# Nanobody variants against a bacterial DUF5615 protein

The target was a bacterial DUF5615 domain-containing protein.

Target sequence: MKFLIDVNASRSLGNWLVNKGYDIAYVSDVNPQMKDETILEWAIREQRVIVTTDNDFEQMIWQQQKSHCGILRLENLPRRERELLLEDVLQYHTQDLLEGKIVIALRNKFRVRNRFD

Starting nanobody, numbered sequentially along the chain: EVQLVESGGGLVQPGGSLTLSCAASGSLSSFGMVAWYRQAPGKKRELVAGIVLPDDTYYMDSVKGRFTISRDNAKNSVYLQMNSLRAEDTAVYYCAASRTIGSWGGLEYWGQGTLVTVSS

This is the structural model for those sequences.
Amino acid sequence: MKFLIDVNASRSLGNWLVNKGYDIAYVSDVNPQMKDETILEWAIREQRVIVTTDNDFEQMIWQQQKSHCGILRLENLPRRERELLLEDVLQYHTQDLLEGKIVIALRNKFRVRNRFD
Amino acid sequence: EVQLVESGGGLVQPGGSLTLSCAASGSLSSFGMVAWYRQAPGKKRELVAGIVLPDDTYYMDSVKGRFTISRDNAKNSVYLQMNSLRAEDTAVYYCAASRTIGSWGGLEYWGQGTLVTVSS
């Protein structure tokens, strides 16, 4: 599974995923001011799950009915807590992400959405 | 295999303008990144301007407002419009491209370069 790390999700989460053996790309390595539309096109082109902390991609996908390869939104928690949350996502929701679903990971709960719900 | 060929370099006076062109031998639409780099004598090669996908652009600070990068997928060409040229813009300019999007340091394809000299 491949990930694309949005600037707001921080580089430390991407590095954590690299250490687990995942294929990771960072928006910040190319353009920290990259437009959300370009980030989504990149993710689709390379079949990457987008990792983010805000709902801008969900709103864009809904409004424009765009395809995607999965969105992981993490609650904007301190870095260590986001790492623990990401570990739980990988343990319990990897199949949801592989199916191209939207996984919203919050402190102590998860929400899973199809792009059509 | 993709070949990139730069053209349009030459001698120009300070304050002048020049358009660089880069012709690709393959389909340019298959590239996620295209860029212009430059290398002055005794200096490291540096990113001047880049495009990610069709229209997300990047410019180094010293060229913002003076240079414009563009791509024309139908003509398989990348352009660099250079205005208000200064002596410090003197360099060999290189076109570069990659199919995969990633850091600017690792582009897959490079041209041979075209010399731009800004001198009175």
């Amino acid at each position: 599974m491949k990930f694309l790390i949005d600037v707001n999700a921080s580089r430390s989460l991407g590095n954590w995923l690299v250490n687990k053996g995942y294929d990771i790309a960072y928006v910040s390595d190319v353009n920290p001011q990259m437009k959300d539309e370009t980030i989504l096109e990149w993710a689709i082109r390379e079949q990457r799950v987008i990792v983010t902390t805000d709902n801008d991609f969900e709103q864009m996908i809904w409004q424009q009915q765009k395809s995607h390869c999965g969105i992981l939104r993490l609650e904007n928690l301190p870095r260590r807590e986001r790492e623990l949350l990401l570990e739980d996502v990988l343990q319990y929701h990897t199949q949801d992400l592989l199916e191209g679903k939207i996984v919203i990971a919050l402190r102590n709960k998860f929400r899973v959405r199809n792009r059509f719900d | 295999e993709v070949q990139l060929v730069e053209s349009g370099g030459g001698l120009v006076q300070p304050g002048g303008s020049l358009t660089l062109s880069c012709a690709a031998s393959g389909s340019l639409s298959s590239f996620g990144m295209v860029a212009w780099y430059r290398q002055a004598p005794g200096k490291k090669r540096e990113l001047v301007a880049g495009i990610v996908l069709p229209d997300d652009t990047y410019y180094m600070d010293s060229v913002k407002g003076r240079f414009t990068i563009s791509r024309d997928n139908a003509k398989n060409s990348v352009y660099l419009q250079m205005n208000s040229l200064r002596a410090e813009d003197t360099a060999v300019y290189y076109c570069a491209a990659s199919r995969t999007i990633g850091s600017w340091g690792g582009l897959e394809y490079w041209g041979q370069g075209t010399l731009v000299t800004v001198s009175s």

All structures and binding outcomes described here were computational estimates, and none was measured.

## The CDR3 loop against the target surface

The first variant carried I101M in the binder's CDR3, and computed binding went down. Like isoleucine, methionine lay against target W42 and made a backbone hydrogen bond to target E46, so the contacts did not explain the loss.

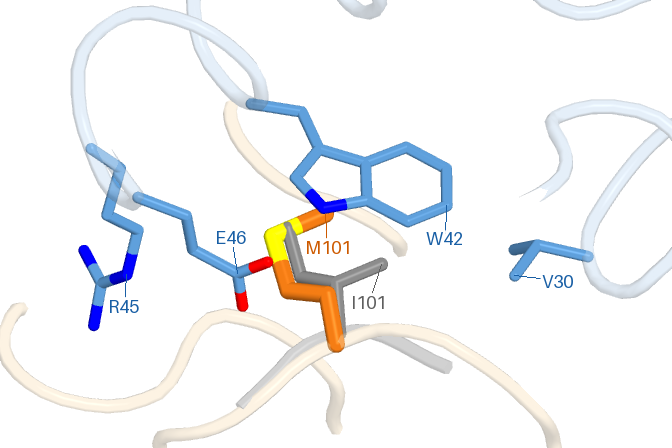
I101M near target V30, W42, R45 and E46, with the old side chain gray, the new one orange and target residues blue. Each close-up shows one of several predicted models, with close polar atoms joined by dashes; the description keeps to bonds found in a majority of the models.

Pairing L53H with I101L gave a variant predicted to bind far worse than the start. Binder L53 had rested on target T38, E41 and W42, so both replacements altered side chains that met W42. The variant could not be placed reliably, and neither replacement could be blamed alone.

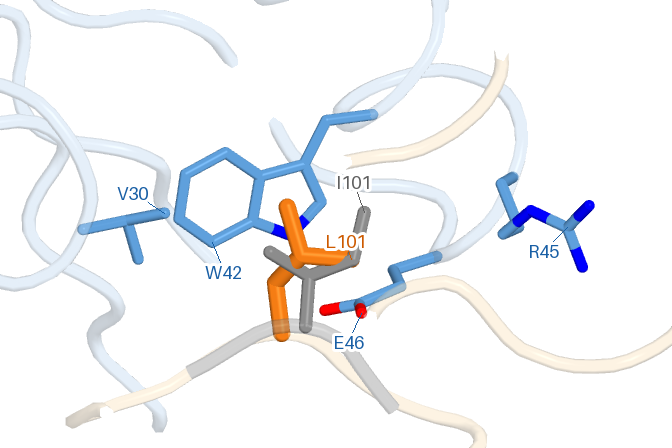
I101L beside target V30, W42, R45 and E46.

With I101R and S103K, the nanobody was far less likely to bind, by the model. Binder S103 had only grazed target D29 and V30, while I101 had covered part of target W42. No dependable complex emerged, though a charged group may have been a poor substitute in that hydrophobic contact.

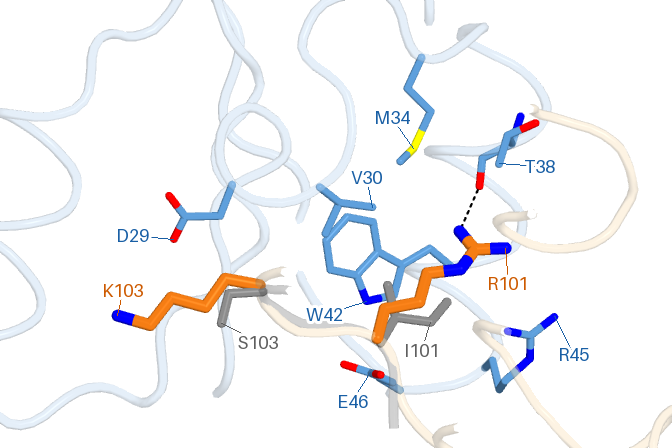
I101R and S103K with target residues including D29, V30, W42 and E46.

## Around target V30

F31Q and W104M came next, and computed binding fell steeply. Binder F31 had merely brushed target R45, whereas W104 had pressed against target V30 and hydrogen-bonded to its backbone. Methionine lacks tryptophan's ring NH donor, a possible cause, but the binding geometry was uncertain and two aromatic rings had gone at once.

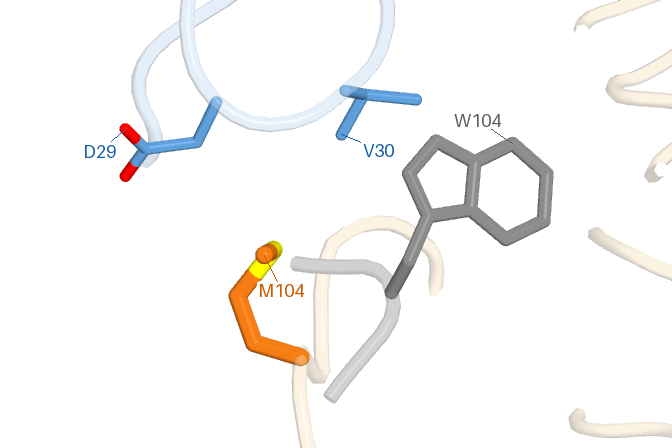
W104M next to target D29 and V30.

The variant with V52L and G102E was predicted to bind worse. Binder V52 had touched target V30, M34 and T38, and leucine kept only the first two. At binder position 102, faint contact with target V30 remained and that with W42 disappeared. Elsewhere, binder M33 left target V30, D55 lost its salt bridge to target K35, and D56 lost its hydrogen bond to target N31. The added bulk may have shifted the loops.

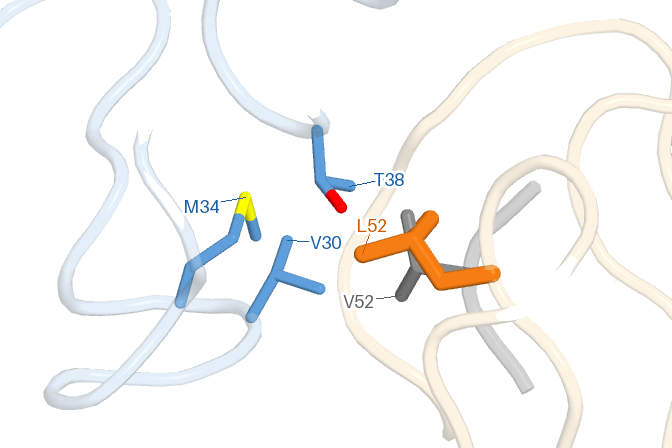
V52L among target V30, M34 and T38.

M33Y, in CDR1, sent computed binding far down. The binder's methionine had leaned on target V30, and the tyrosine variant had no trustworthy placement. A broad, rigid ring probably fitted poorly where a flexible chain had sat.

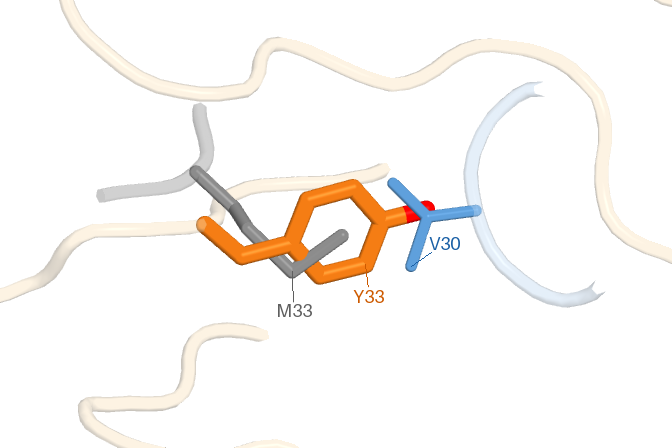
M33Y beside target V30.

## Along the target helix from T38 to R45

Together, S30D and F31E made binding far less likely, by the model. Binder S30 had formed a backbone hydrogen bond to target R45, with F31 at that arginine's edge. Acids can pair with arginine, but target E41 was also nearby, and the phenylalanine may have supported its own loop. Without a reliable structure, the cause remained open.

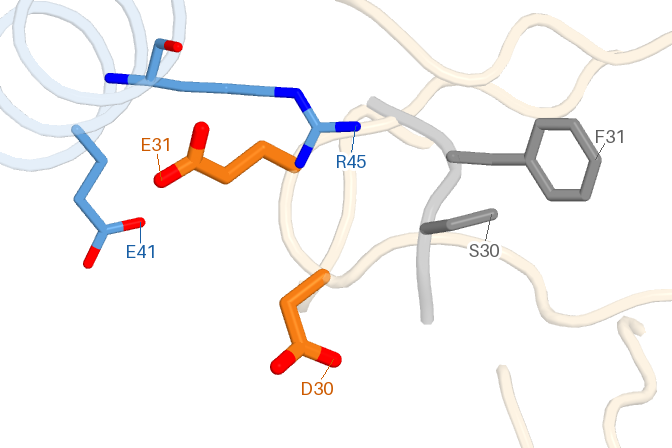
S30D and F31E, laid onto the earlier design's pose, near target E41 and R45.

L53Q alone lowered computed binding. The binder's leucine had fitted against target T38, E41 and W42, while glutamine only skimmed T38, E41 and R45. This patch appeared to prefer a nonpolar partner, which can cover both a tryptophan ring and the carbon portions of polar side chains. The starting nanobody remained the best design so far.

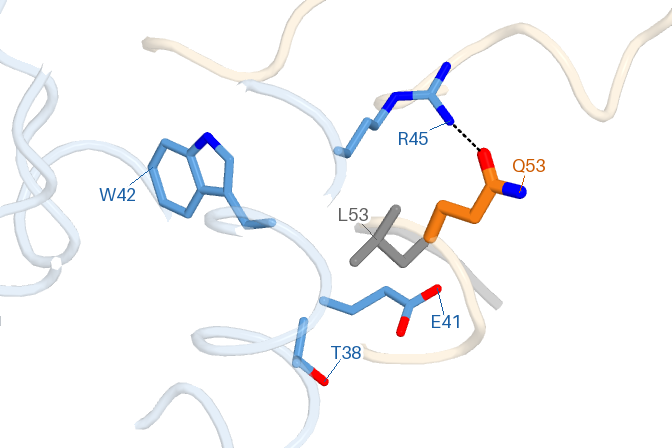
L53Q facing target T38, E41, W42 and R45.

## Binder position 100 and the surrounding loops

The variant combining Y58N and T100R was predicted to bind better. Binder position 58 had no persistent target contact before or after. T100 had just reached target E46, whereas R100 formed a salt bridge with target D23, although it also approached the like-charged target R48. Binder D56 gave up its packing on target M34 and its hydrogen bond to the backbone of target K35.

The salt bridge was a plausible source of the gain, but its effect was never separated from that of Y58N. Both replacements were carried forward in the best design so far.

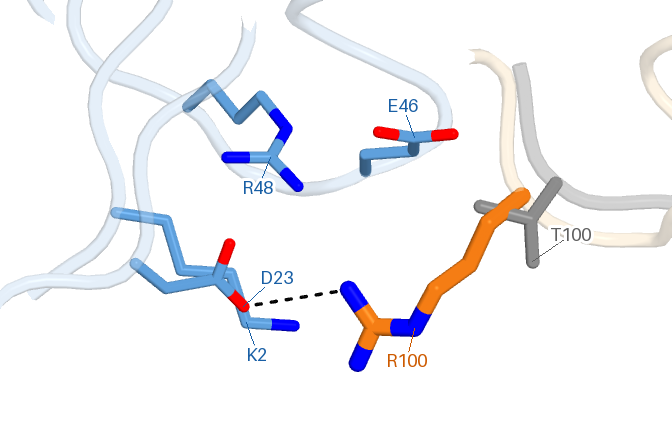
T100R with target K2, D23, E46 and R48.

Adding G32Y and R100E to that design drove computed binding sharply down, leaving no credible bound arrangement. Binder G32 had lightly touched target R45, and R100 had paired with target D23. Glutamate could have repelled that aspartate, and tyrosine could have crowded a spot suited to glycine.

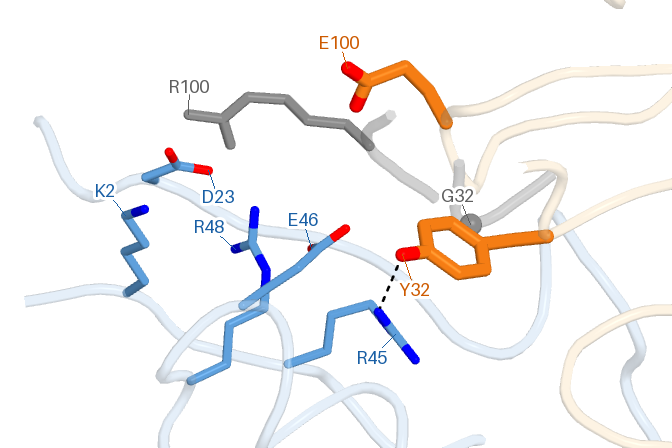
R100E and G32Y with target residues including D23, R45 and R48.

S30I with I101Y was predicted to bind far worse than the best design so far. In that design, binder I101 lay on target V30 as well as W42. Tyrosine instead met target W42, R45 and E46, keeping the backbone hydrogen bond to E46. Binder I30 lacked serine's backbone hydrogen bond to target R45, and R100 lost its bridge to target D23. New packing by binder V52 and D56 around target M34 evidently did not compensate.

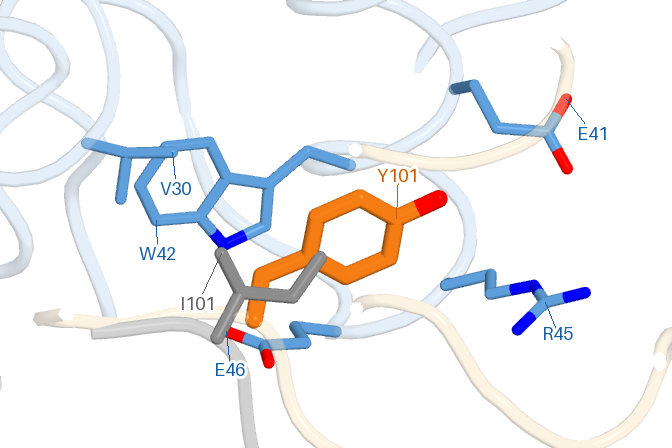
I101Y among target V30, E41, W42, R45 and E46.

## Side chains bordering target V30 and R45

V52A left computed binding about the same. The binder's valine had sat against target V30, which the shorter alanine scarcely reached. Binder D56 meanwhile settled against target N31 and M34, perhaps offsetting the loss. The replacement was not kept.

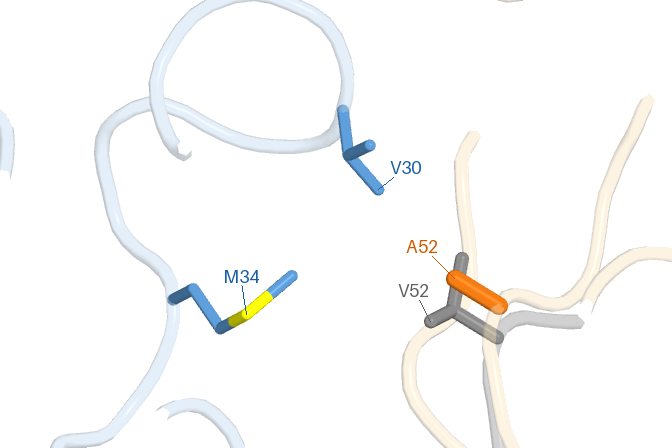
V52A near target V30 and M34.

A variant bearing I101K and W104Q was much less likely to bind, by the model, and its position on the target was unresolved. Both original binder residues had covered target V30, with I101 also on target W42. Charged and polar substitutes probably served this hydrophobic surface poorly.

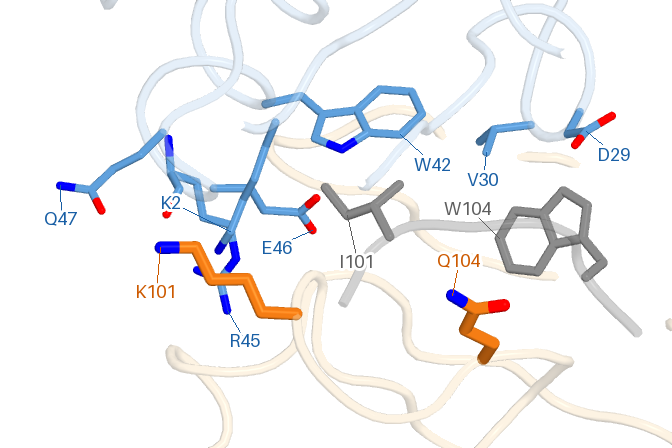
I101K and W104Q, superimposed on the earlier design's pose, with target residues including V30, W42 and E46.

At the same positions, I101H and W104F brought a large drop in computed binding, again without a dependable structure. Phenylalanine stayed aromatic but could not donate tryptophan's hydrogen bond to target V30, and histidine offered target W42 a flatter, more polar partner than isoleucine. Either change could have mattered.

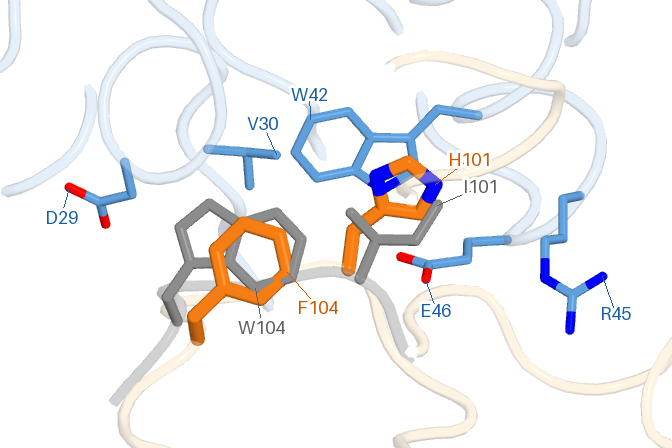
I101H and W104F, laid onto the earlier design's pose, near target D29, V30, W42, R45 and E46.

With G32E, the nanobody was predicted to bind far worse. Glutamate turned glycine's slight contact with target R45 into a salt bridge, and binder L53 and D56 gained contacts too. However, binder S30 lost its backbone hydrogen bond to R45, and R100 left both target D23 and R48. The new charge pair seemed to come at the expense of a more favorable overall arrangement.

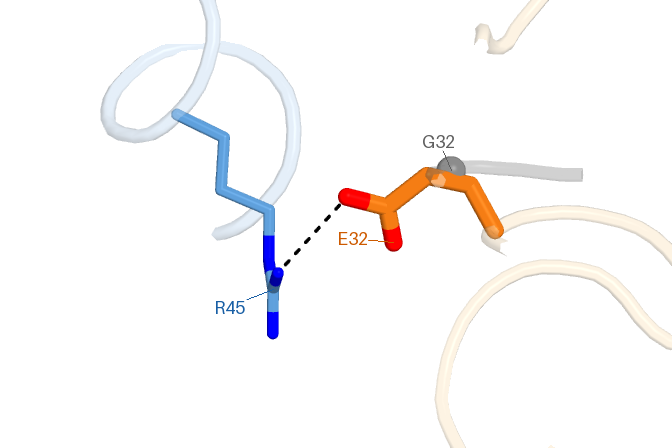
G32E beside target R45.

Computed binding went down with W104L. Leucine still rested on target V30 but could not hydrogen-bond to its backbone. The decline came despite added contacts from binder V52 and D56, suggesting that tryptophan's donor, its broad ring or both supplied something that a smaller hydrophobic group could not.

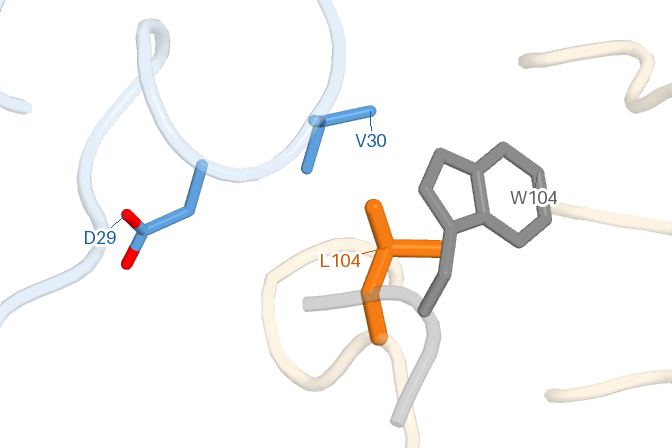
W104L next to target D29 and V30.

## CDR1 and CDR2 beside target R45 and E41

S30Y made no appreciable difference to computed binding. Tyrosine preserved the backbone hydrogen bond to target R45, and neighboring binder S29 gained one to the same arginine. A main-chain contact can survive a large change of side chain, which may explain the tolerance. The best design so far kept its serine.

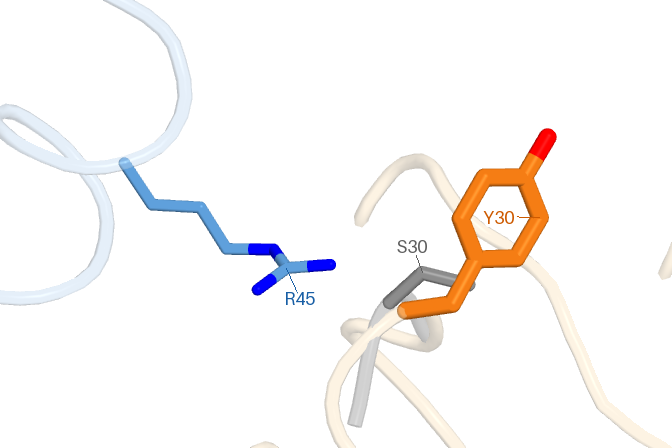
S30Y near target R45.

With S30D, the nanobody was more likely to bind, by the model. The backbone hydrogen bond to target R45 persisted, and no new contact accounted for the gain, although longer-range attraction between aspartate and arginine may have helped. The result suggested that the earlier loss with S30D and F31E arose from F31E or the combination, though that variant also lacked Y58N and T100R. S30D was carried forward.

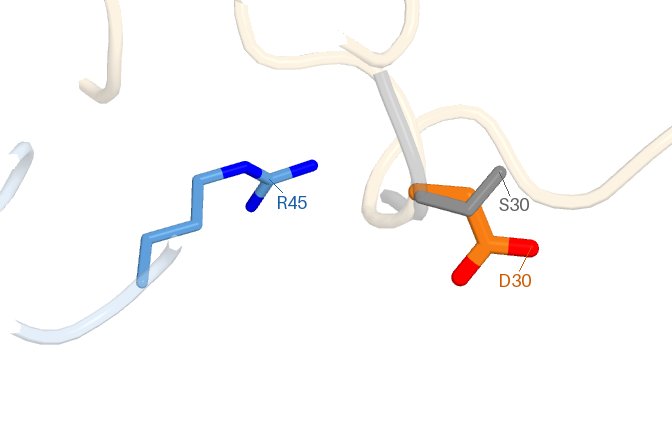
S30D near target R45.

P54A, in CDR2, raised computed binding over the design carrying S30D. The binder's proline had lain against target E41, whereas alanine made no lasting target contact, so the contacts offered no clear reason. Removing the ring may have relaxed the loop or eased crowding by the glutamate. The replacement was kept.

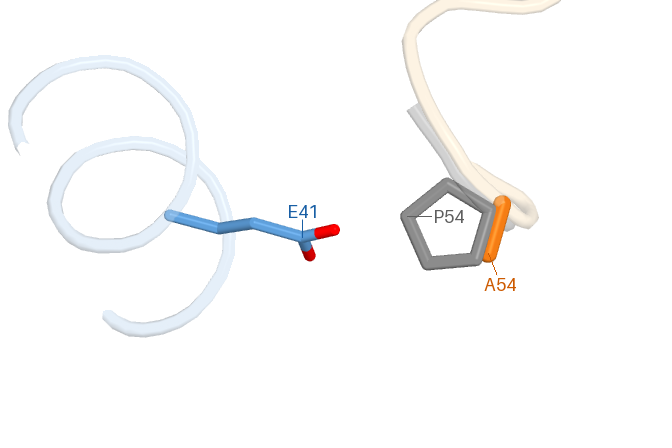
P54A beside target E41.

## The interface as a whole

The best design overall carried S30D, P54A, Y58N and T100R. It was predicted to bind far better than the start, and its interface was modelled with confidence.

Final sequence: EVQLVESGGGLVQPGGSLTLSCAASGSLSDFGMVAWYRQAPGKKRELVAGIVLADDTNYMDSVKGRFTISRDNAKNSVYLQMNSLRAEDTAVYYCAASRRIGSWGGLEYWGQGTLVTVSS

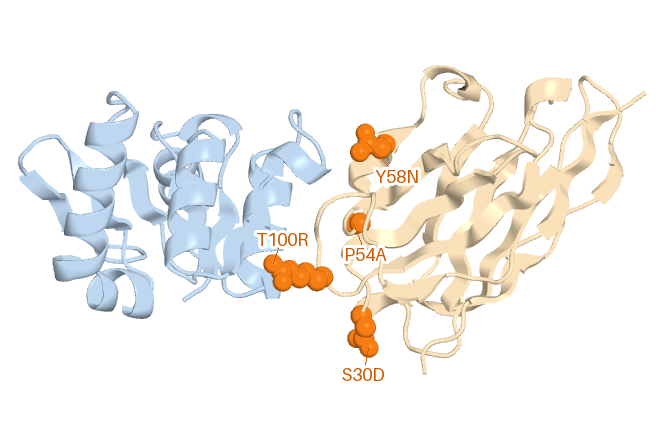
The whole final complex, with the target pale blue, the binder pale orange and side chains that differ from the start as orange spheres.

The predictions favored a binder that covered target V30 and W42 with well-fitted hydrophobic side chains. These were flexible M33 on V30, L53 on W42 and E41, branched I101 spanning V30 and W42, and W104 both covering V30 and hydrogen-bonding to its backbone. Binder V52 also met V30 but tolerated alanine.

Around this core, the favored design had an aspartate at binder position 30 with its backbone bonded to target R45, a small alanine at 54, and an arginine at 100 reaching target D23, introduced together with N58. Binder D56 hydrogen-bonded to target N31 and S103 rested on target D29, though neither was tested alone.

The predictions argued against polar or charged replacements at binder positions 53, 101 and 104, and even against the nonpolar I101M and W104L. They also disfavored tyrosine at 33, larger residues in place of G32, and the paired replacements that removed F31. An added contact was no assurance of better computed binding, particularly when the existing links to target R45 and D23 were lost along the way.